# Mutating a nanobody against a Bacillaceae helix-turn-helix regulator

The surface covered by this nanobody is a patch of helices and adjoining loops on a helix-turn-helix transcriptional regulator from Bacillaceae. It offers aromatic side chains, charged groups and exposed backbone. All structures and binding effects described here come from computation, and none has been measured in a laboratory.

Target sequence: MTNETFKLIRLYTGLSQQGFAEKINVGKATVSMIEGGKRPITDNVKSKLASHFDLTDDFFVYLEKMKSISHINNTIK

Starting nanobody: QVQLQESGGGLVQAGGSLRLSCAASGSNLSLRAMGWYRQAPGKEREFVAGINSAGSTKYADSVKGRFTISRDNAKNTVYLQMNSLKPEDTAVYYCAVADIPFFNLRVDRESNYGYWGQGTQVTVSS

Folding the sequences together gives this model.
């Protein structure tokens, strides 16, 4: 999982960095540093994501589709 | 806010059936996971069944093959059909709705549910 994918998950939940940190039980600083590319996604953070989200192949296919839609929407700018 | 009202509980003999309903108001639930939990006297509340917004379901092992969860998004309602009831199914049954509208939440994780009904009693006599 990339740091970009981590941020995309949070954005599609509609949660702030603080709200997402609370939901998966990590520090807000951990979320902000991962999303800023300053800290890698550890196995501990992946485990906490998996305790709340079904991190299946279908889920990642969905995320890739949403990224494609977002790129299409941004090309008009 | 989401408000939840369970109905359909009652007294039934072992081997019988009941259908629980949970109607929601205050929000469109079509994007939210929904679930049923139960709590018997002196026990911790336990997962029974859950359904995500895409219709994928999960069941506790103790109820598989006997219980069926379904949803009617037009009525903002989730159902639990309970067949082949046993005395050990006796509990207060709670309807629950996910705290965020995200299709890929685990439905068997209690901390994913932010809204809870008051519960309906199911009593199965031998």

Residues are numbered sequentially along each chain, without an antibody numbering scheme. Every mutation lies in the binder's third complementarity-determining loop, CDR3. Each mutant is made from, and compared with, the running best, initially the starting nanobody.

## Leu105→His

The binder's Leu105 rests against target Phe53. What happens with histidine in its place?

Prediction: Computed binding goes down, and Leu105 stays. The mutant has no reliable pose, but the more polar imidazole may be a poorer partner for the phenyl ring.

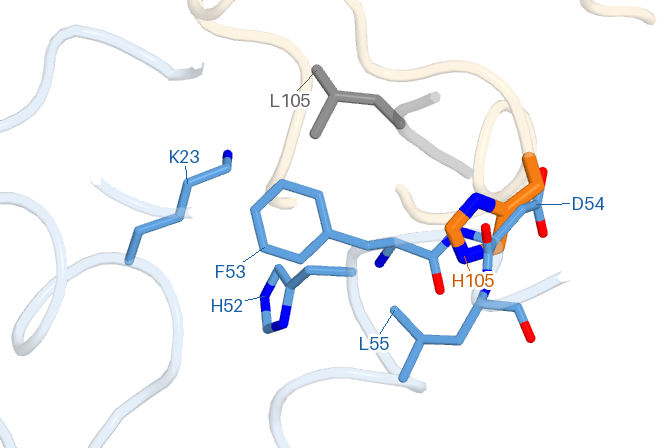
Leu105→His overlaid on the earlier pose, with the old side chain gray, the new one orange and target residues, including Lys23 and Phe53, blue. Dashes in these pictures mark polar contacts in a single prediction; the discussion ignores those that don't recur across predictions.

## Arg109→Leu

Binder Arg109 lies against target Ser51 and hydrogen-bonds to its backbone. How does leucine compare?

Prediction: The mutant is predicted to bind more weakly and is set aside. Its placement is uncertain, though leucine's inability to form a side-chain hydrogen bond is a plausible cause.

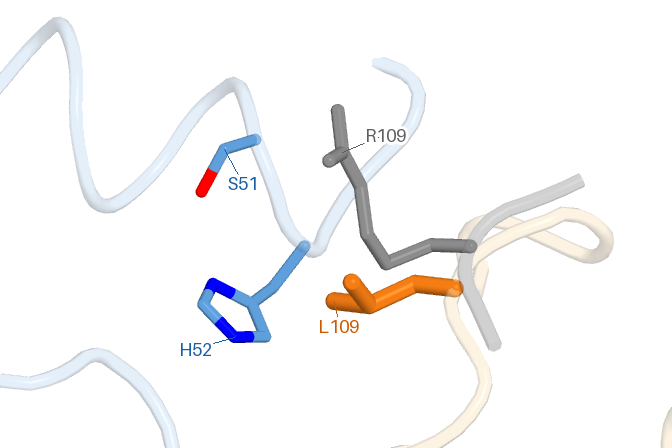
Arg109→Leu beside target Ser51 and His52.

## Asn112→Arg

Binder Asn112 touches target His52 and hydrogen-bonds to that residue's backbone and to Lys23. What does arginine do here?

Prediction: Predicted affinity is lower, so Asn112 remains. The new contacts cannot be assigned reliably. A long, positive side chain may fit poorly and be repelled by target Lys23.

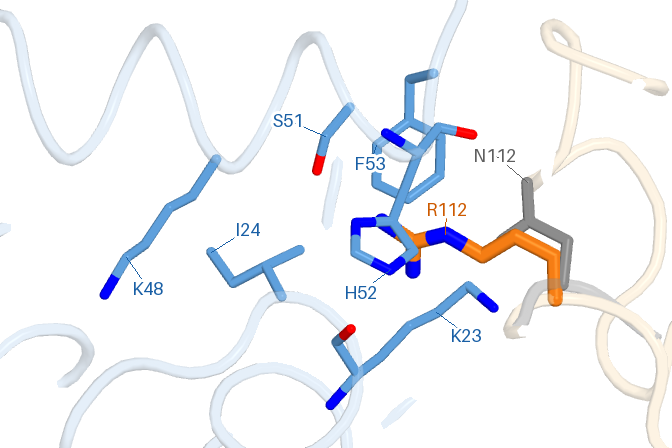
Asn112→Arg overlaid on the earlier pose, near target Lys23, Ser51 and His52.

## Asp99→Tyr

Binder Asp99 forms a salt bridge with target Lys23. How does the design fare with tyrosine?

Prediction: Computed binding goes down, and aspartate is retained. No dependable pose emerges, but a neutral phenol cannot form the salt bridge, which probably explains the loss.

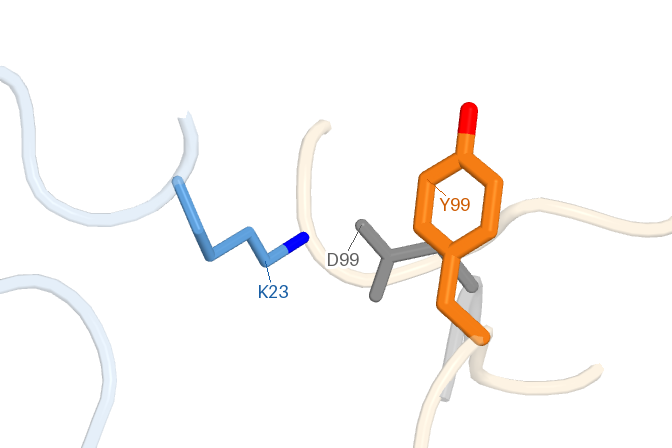
Asp99→Tyr with target Lys23.

## Arg106→Ala

Binder Arg106 runs along target Ser51, His52, Phe53 and Asp54. It hydrogen-bonds to the backbone of Ala50 and pairs its own backbone with that of His52. What follows from trimming it to alanine?

Prediction: The alanine mutant has lower predicted affinity and is dropped. Its pose is unresolved. Alanine could still pair through its backbone, so the loss suggests that the long side chain contributes too.

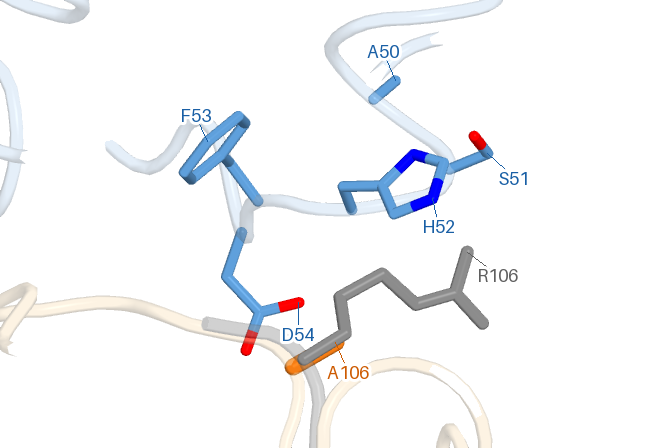
Arg106→Ala along the target stretch from Ala50 to Asp54.

## Asn104→Trp

Binder Asn104 touches target Asp54 and Phe59, and both its side chain and its backbone hydrogen-bond to the Asp54 backbone. What is the effect of tryptophan?

Prediction: Computed binding goes up, and Trp104 joins the running best. It keeps the backbone pairing, gives up the side-chain hydrogen bond and lies against target Phe59 and Tyr62, which binder Phe103 no longer touches. The broad indole probably covers this aromatic surface well enough to outweigh those losses.

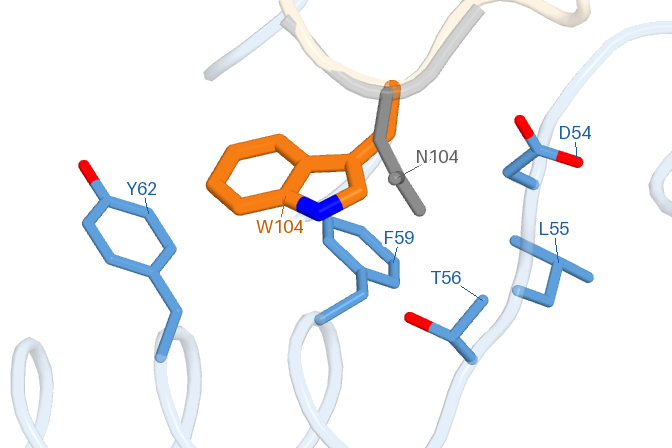
Asn104→Trp near target Asp54, Phe59 and Tyr62.

## Ser111→Glu

Binder Ser111 hydrogen-bonds to target His52. Does glutamate change anything?

Prediction: Predicted affinity is about the same, and Ser111 stays. Glutamate only grazes target Lys23 and His52, suggesting that the serine's hydrogen bond matters little and that the new charge finds no close partner.

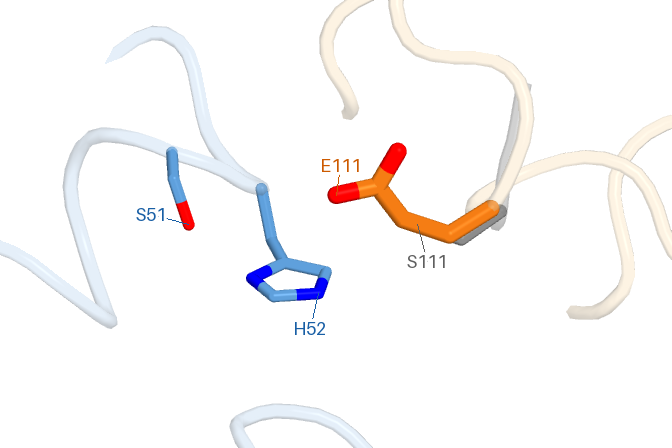
Ser111→Glu beside target Ser51 and His52.

## Phe102→Lys

Binder Phe102 nestles among target Tyr12, Thr13, Phe53 and Phe59. How does lysine fare there?

Prediction: This mutant is predicted to bind much more weakly and is discarded. It cannot be placed with confidence. The likely cost is burying a charge among largely aromatic neighbors with nothing to balance it.

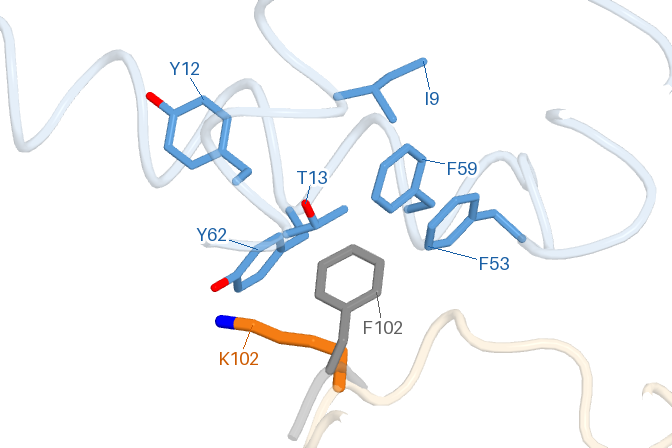
Phe102→Lys among target Tyr12, Thr13, Phe53 and Phe59.

## Ile100→Leu

Binder Ile100 contacts target Thr13, Leu15 and Lys23. What comes of switching to its isomer, leucine?

Prediction: Computed binding goes down, so Ile100 is kept. Leucine still meets Thr13 and Leu15 but loses Lys23, while binder Trp104 picks up target Asp58. Since the isomers are similarly hydrophobic, the position of the branch probably matters.

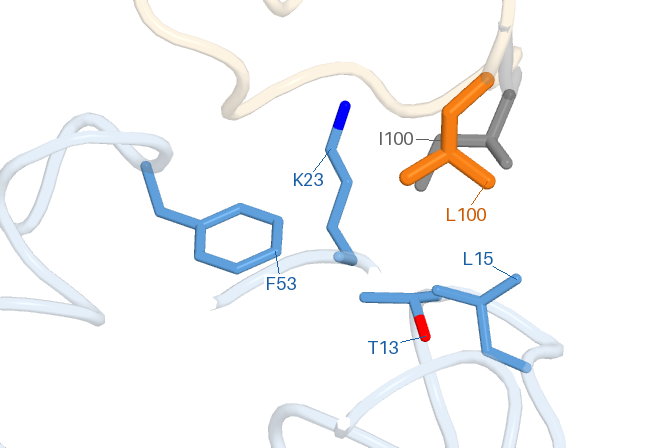
Ile100→Leu with target Thr13, Leu15 and Lys23.

## Leu105→Glu

Binder Leu105 still sits against target Phe53. What if it becomes glutamate?

Prediction: Predicted affinity is far lower, and leucine remains. There is no trustworthy pose, but a carboxylate would probably shed water at a high cost beside the nonpolar ring.

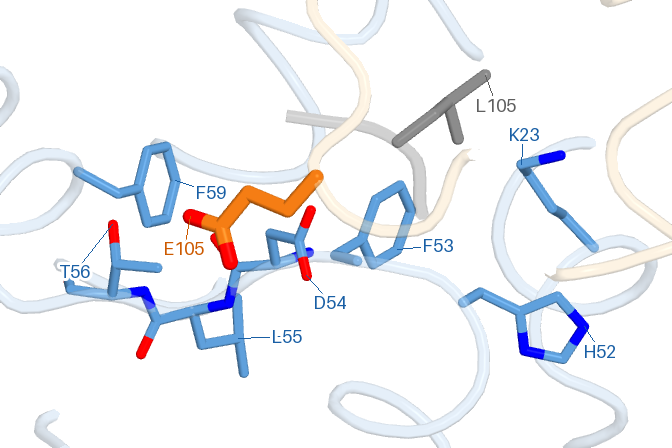
Leu105→Glu overlaid on the earlier pose, near target Lys23, Phe53 and Asp54.

## Phe102→Ile

The ring of binder Phe102 meets target Tyr12, Thr13, Phe53 and Phe59. How does isoleucine compare?

Prediction: The mutant is predicted to bind more tightly and becomes the running best. Ile102 touches just Thr13 and Phe53. Binder Trp104 gains target Ile9 and Tyr12, while target Tyr62 passes from Trp104 to binder Phe103. A smaller side chain that is still hydrophobic may give its neighbors room to settle.

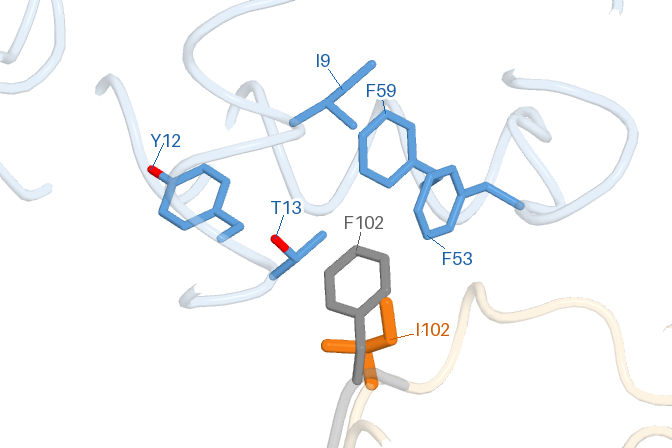
Phe102→Ile among target Ile9, Tyr12, Thr13 and Phe53.

## Leu105→Tyr

With Ile102 in the binder, its Leu105 continues to contact target Phe53. What does tyrosine do at position 105?

Prediction: Computed binding is essentially unchanged, so Leu105 stays. Tyrosine keeps the Phe53 contact and hydrogen-bonds to target Lys23. That lysine also gains a bond to the backbone of binder Ser111 and loses its bond to binder Asn112, so the changes may offset one another.

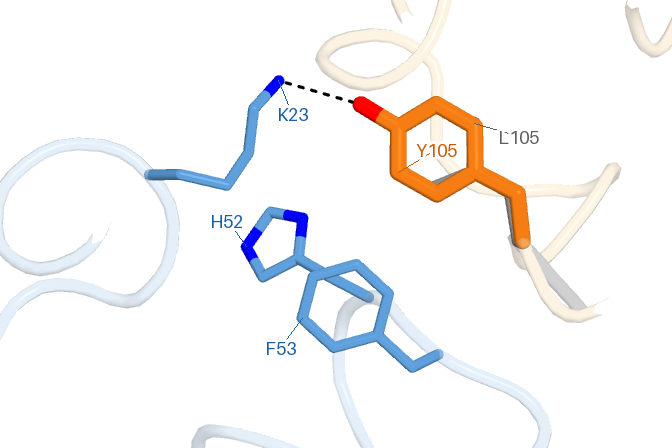
Leu105→Tyr with target Lys23, His52 and Phe53.

## Phe103→Gln

Binder Phe103 now leans on target Tyr62. What happens when glutamine replaces it?

Prediction: Predicted affinity is higher, and Gln103 is carried forward. Its backbone hydrogen-bonds to target Tyr12, which binder Ile102 now touches too. Binder Trp104 gains target Asp54 and Asp58 while leaving Ile9, Thr13 and Phe53. Because the new bond uses the backbone, the benefit may come from a repositioned loop more than from the amide itself.

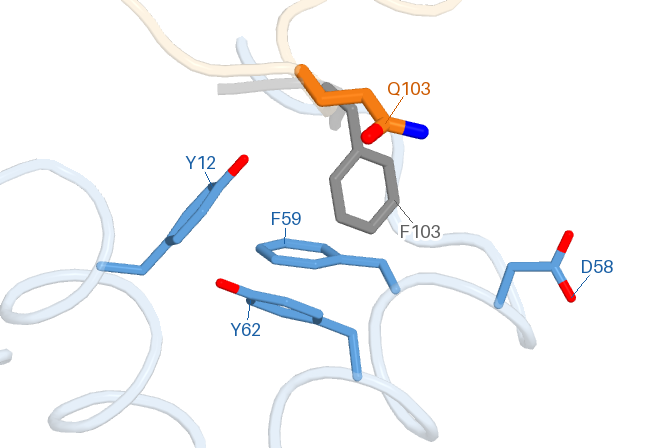
Phe103→Gln near target Tyr12, Asp58, Phe59 and Tyr62.

## Asp99→Asn

Binder Asp99 retains its salt bridge to target Lys23. What is the effect of asparagine, its neutral counterpart?

Prediction: Computed binding goes down, and Asp99 stays. Asparagine makes only glancing contact with the lysine. As the shape is nearly preserved, this result and the earlier tyrosine mutant together point to the negative charge as the useful feature.

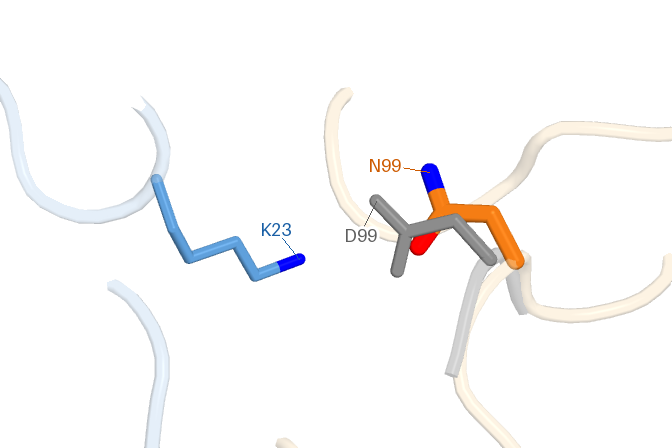
Asp99→Asn with target Lys23.

## Leu105→Tyr alongside Gln103

The running best now carries Gln103, and its Leu105 still rests on target Phe53. How does tyrosine fare in this setting?

Prediction: The mutant is predicted to bind far more tightly and becomes the running best. Tyr105 again contacts Phe53 and hydrogen-bonds to target Lys23, which again trades binder Asn112 for the Ser111 backbone. This time binder Ile100 also loses touch with Lys23.

Such similar contacts do not explain the large gain. The two backgrounds differ only at binder position 103, so the value of tyrosine appears to depend on that neighbor.

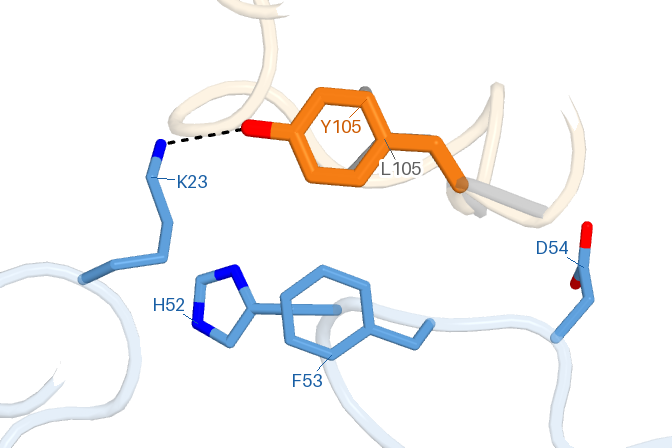
Leu105→Tyr beside target Lys23, His52, Phe53 and Asp54.

## Arg109→Ser

Binder Arg109 now lies against target His52. What does a change to serine bring?

Prediction: Predicted affinity holds roughly level, and Arg109 is retained. Serine hydrogen-bonds to the backbone of target Ser51, as arginine does in the starting design. Given the leucine result in that earlier background, polarity may matter more here than length or charge.

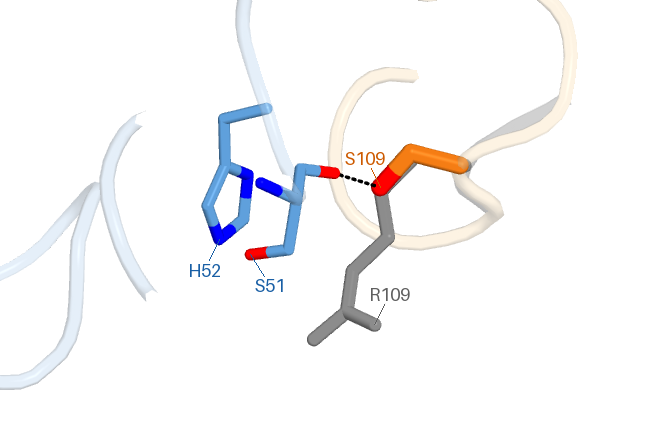
Arg109→Ser with target Ser51 and His52.

## Arg106→Lys

Binder Arg106 hydrogen-bonds to the backbones of target Ala50 and His52 and contacts Ser51, His52 and Phe53. How does lysine compare?

Prediction: Computed binding hardly moves, so arginine stays. Lysine keeps the backbone pairing with His52 and the contacts with His52 and Phe53. It loses Ala50 and Ser51 but forms a salt bridge with target Asp54, which may compensate in a way that alanine cannot.

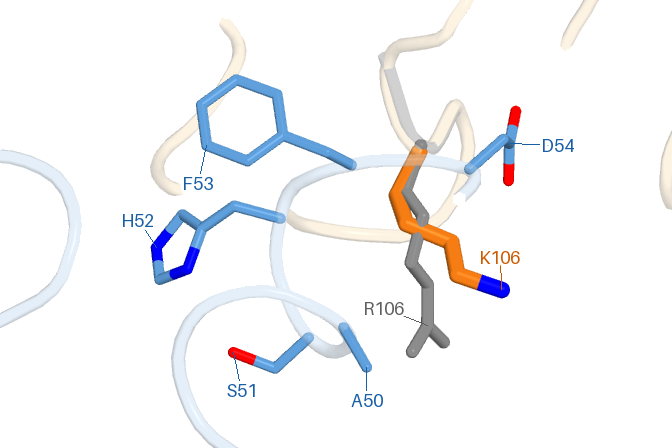
Arg106→Lys along target residues Ala50 to Asp54.

## Trp104→Leu

Binder Trp104 touches target Tyr12, Asp54, Asp58, Phe59 and Tyr62, and pairs backbone to backbone with Asp54. What happens with leucine?

Prediction: Computed binding goes down sharply, and Trp104 is kept. The mutant's pose is uncertain. Leucine, like the original asparagine, is probably too small to span the surface that the indole covers.

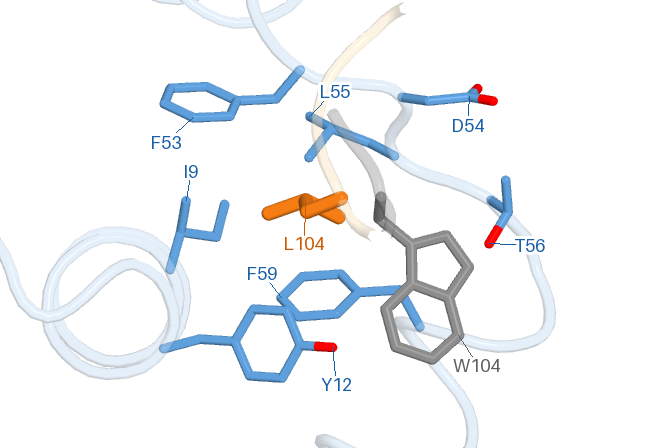
Trp104→Leu near target Tyr12, Phe53, Asp54 and Phe59.

## The resulting design and what this target wants

The overall best design carries Phe102→Ile, Phe103→Gln, Asn104→Trp and Leu105→Tyr. Its predicted affinity is far higher than that of the starting nanobody, and its interface is modelled with confidence.

Final nanobody: QVQLQESGGGLVQAGGSLRLSCAASGSNLSLRAMGWYRQAPGKEREFVAGINSAGSTKYADSVKGRFTISRDNAKNTVYLQMNSLKPEDTAVYYCAVADIPIQWYRVDRESNYGYWGQGTQVTVSS

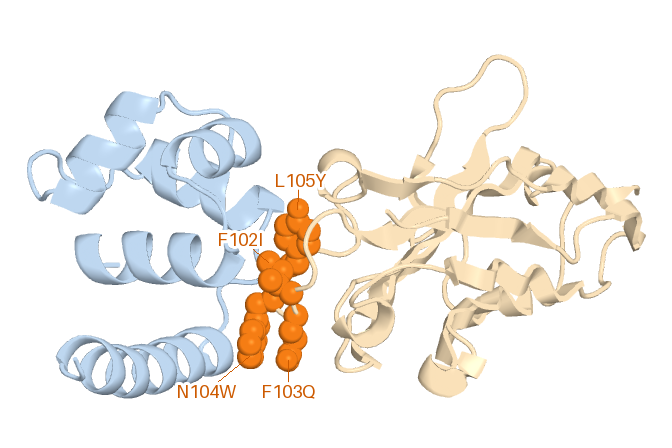
The whole final complex, with the target pale blue, the binder pale orange and the side chains that differ from the start as orange spheres.

The predictions favor a CDR3 that brings well-fitted hydrophobic side chains to the target's aromatic patch. In the binder, that means tryptophan at 104 across target Tyr12, Phe59 and Tyr62, a compact isoleucine at 102 against Tyr12, Thr13 and Phe53, and isoleucine at 100 beside Thr13 and Leu15. Glutamine is preferred to phenylalanine at 103, and with it in place, tyrosine at 105 is strongly favored, linking target Phe53 and Lys23.

Around this core, the predictions favor a negative charge at binder position 99 for target Lys23, a long positive side chain at 106, and asparagine over arginine at 112. The backbones of binder residues 104 and 106 pair with those of target Asp54 and His52. There is more latitude at binder positions 109, which accepts serine, and 111, which accepts glutamate.

The largest predicted losses come from lysine at 102, glutamate at 105 and leucine at 104, so the main things to avoid are charge against the aromatic patch and a smaller replacement for the indole. The predictions also disfavor a neutral residue at 99, leucine at 100 or 109, histidine at 105 and alanine at 106.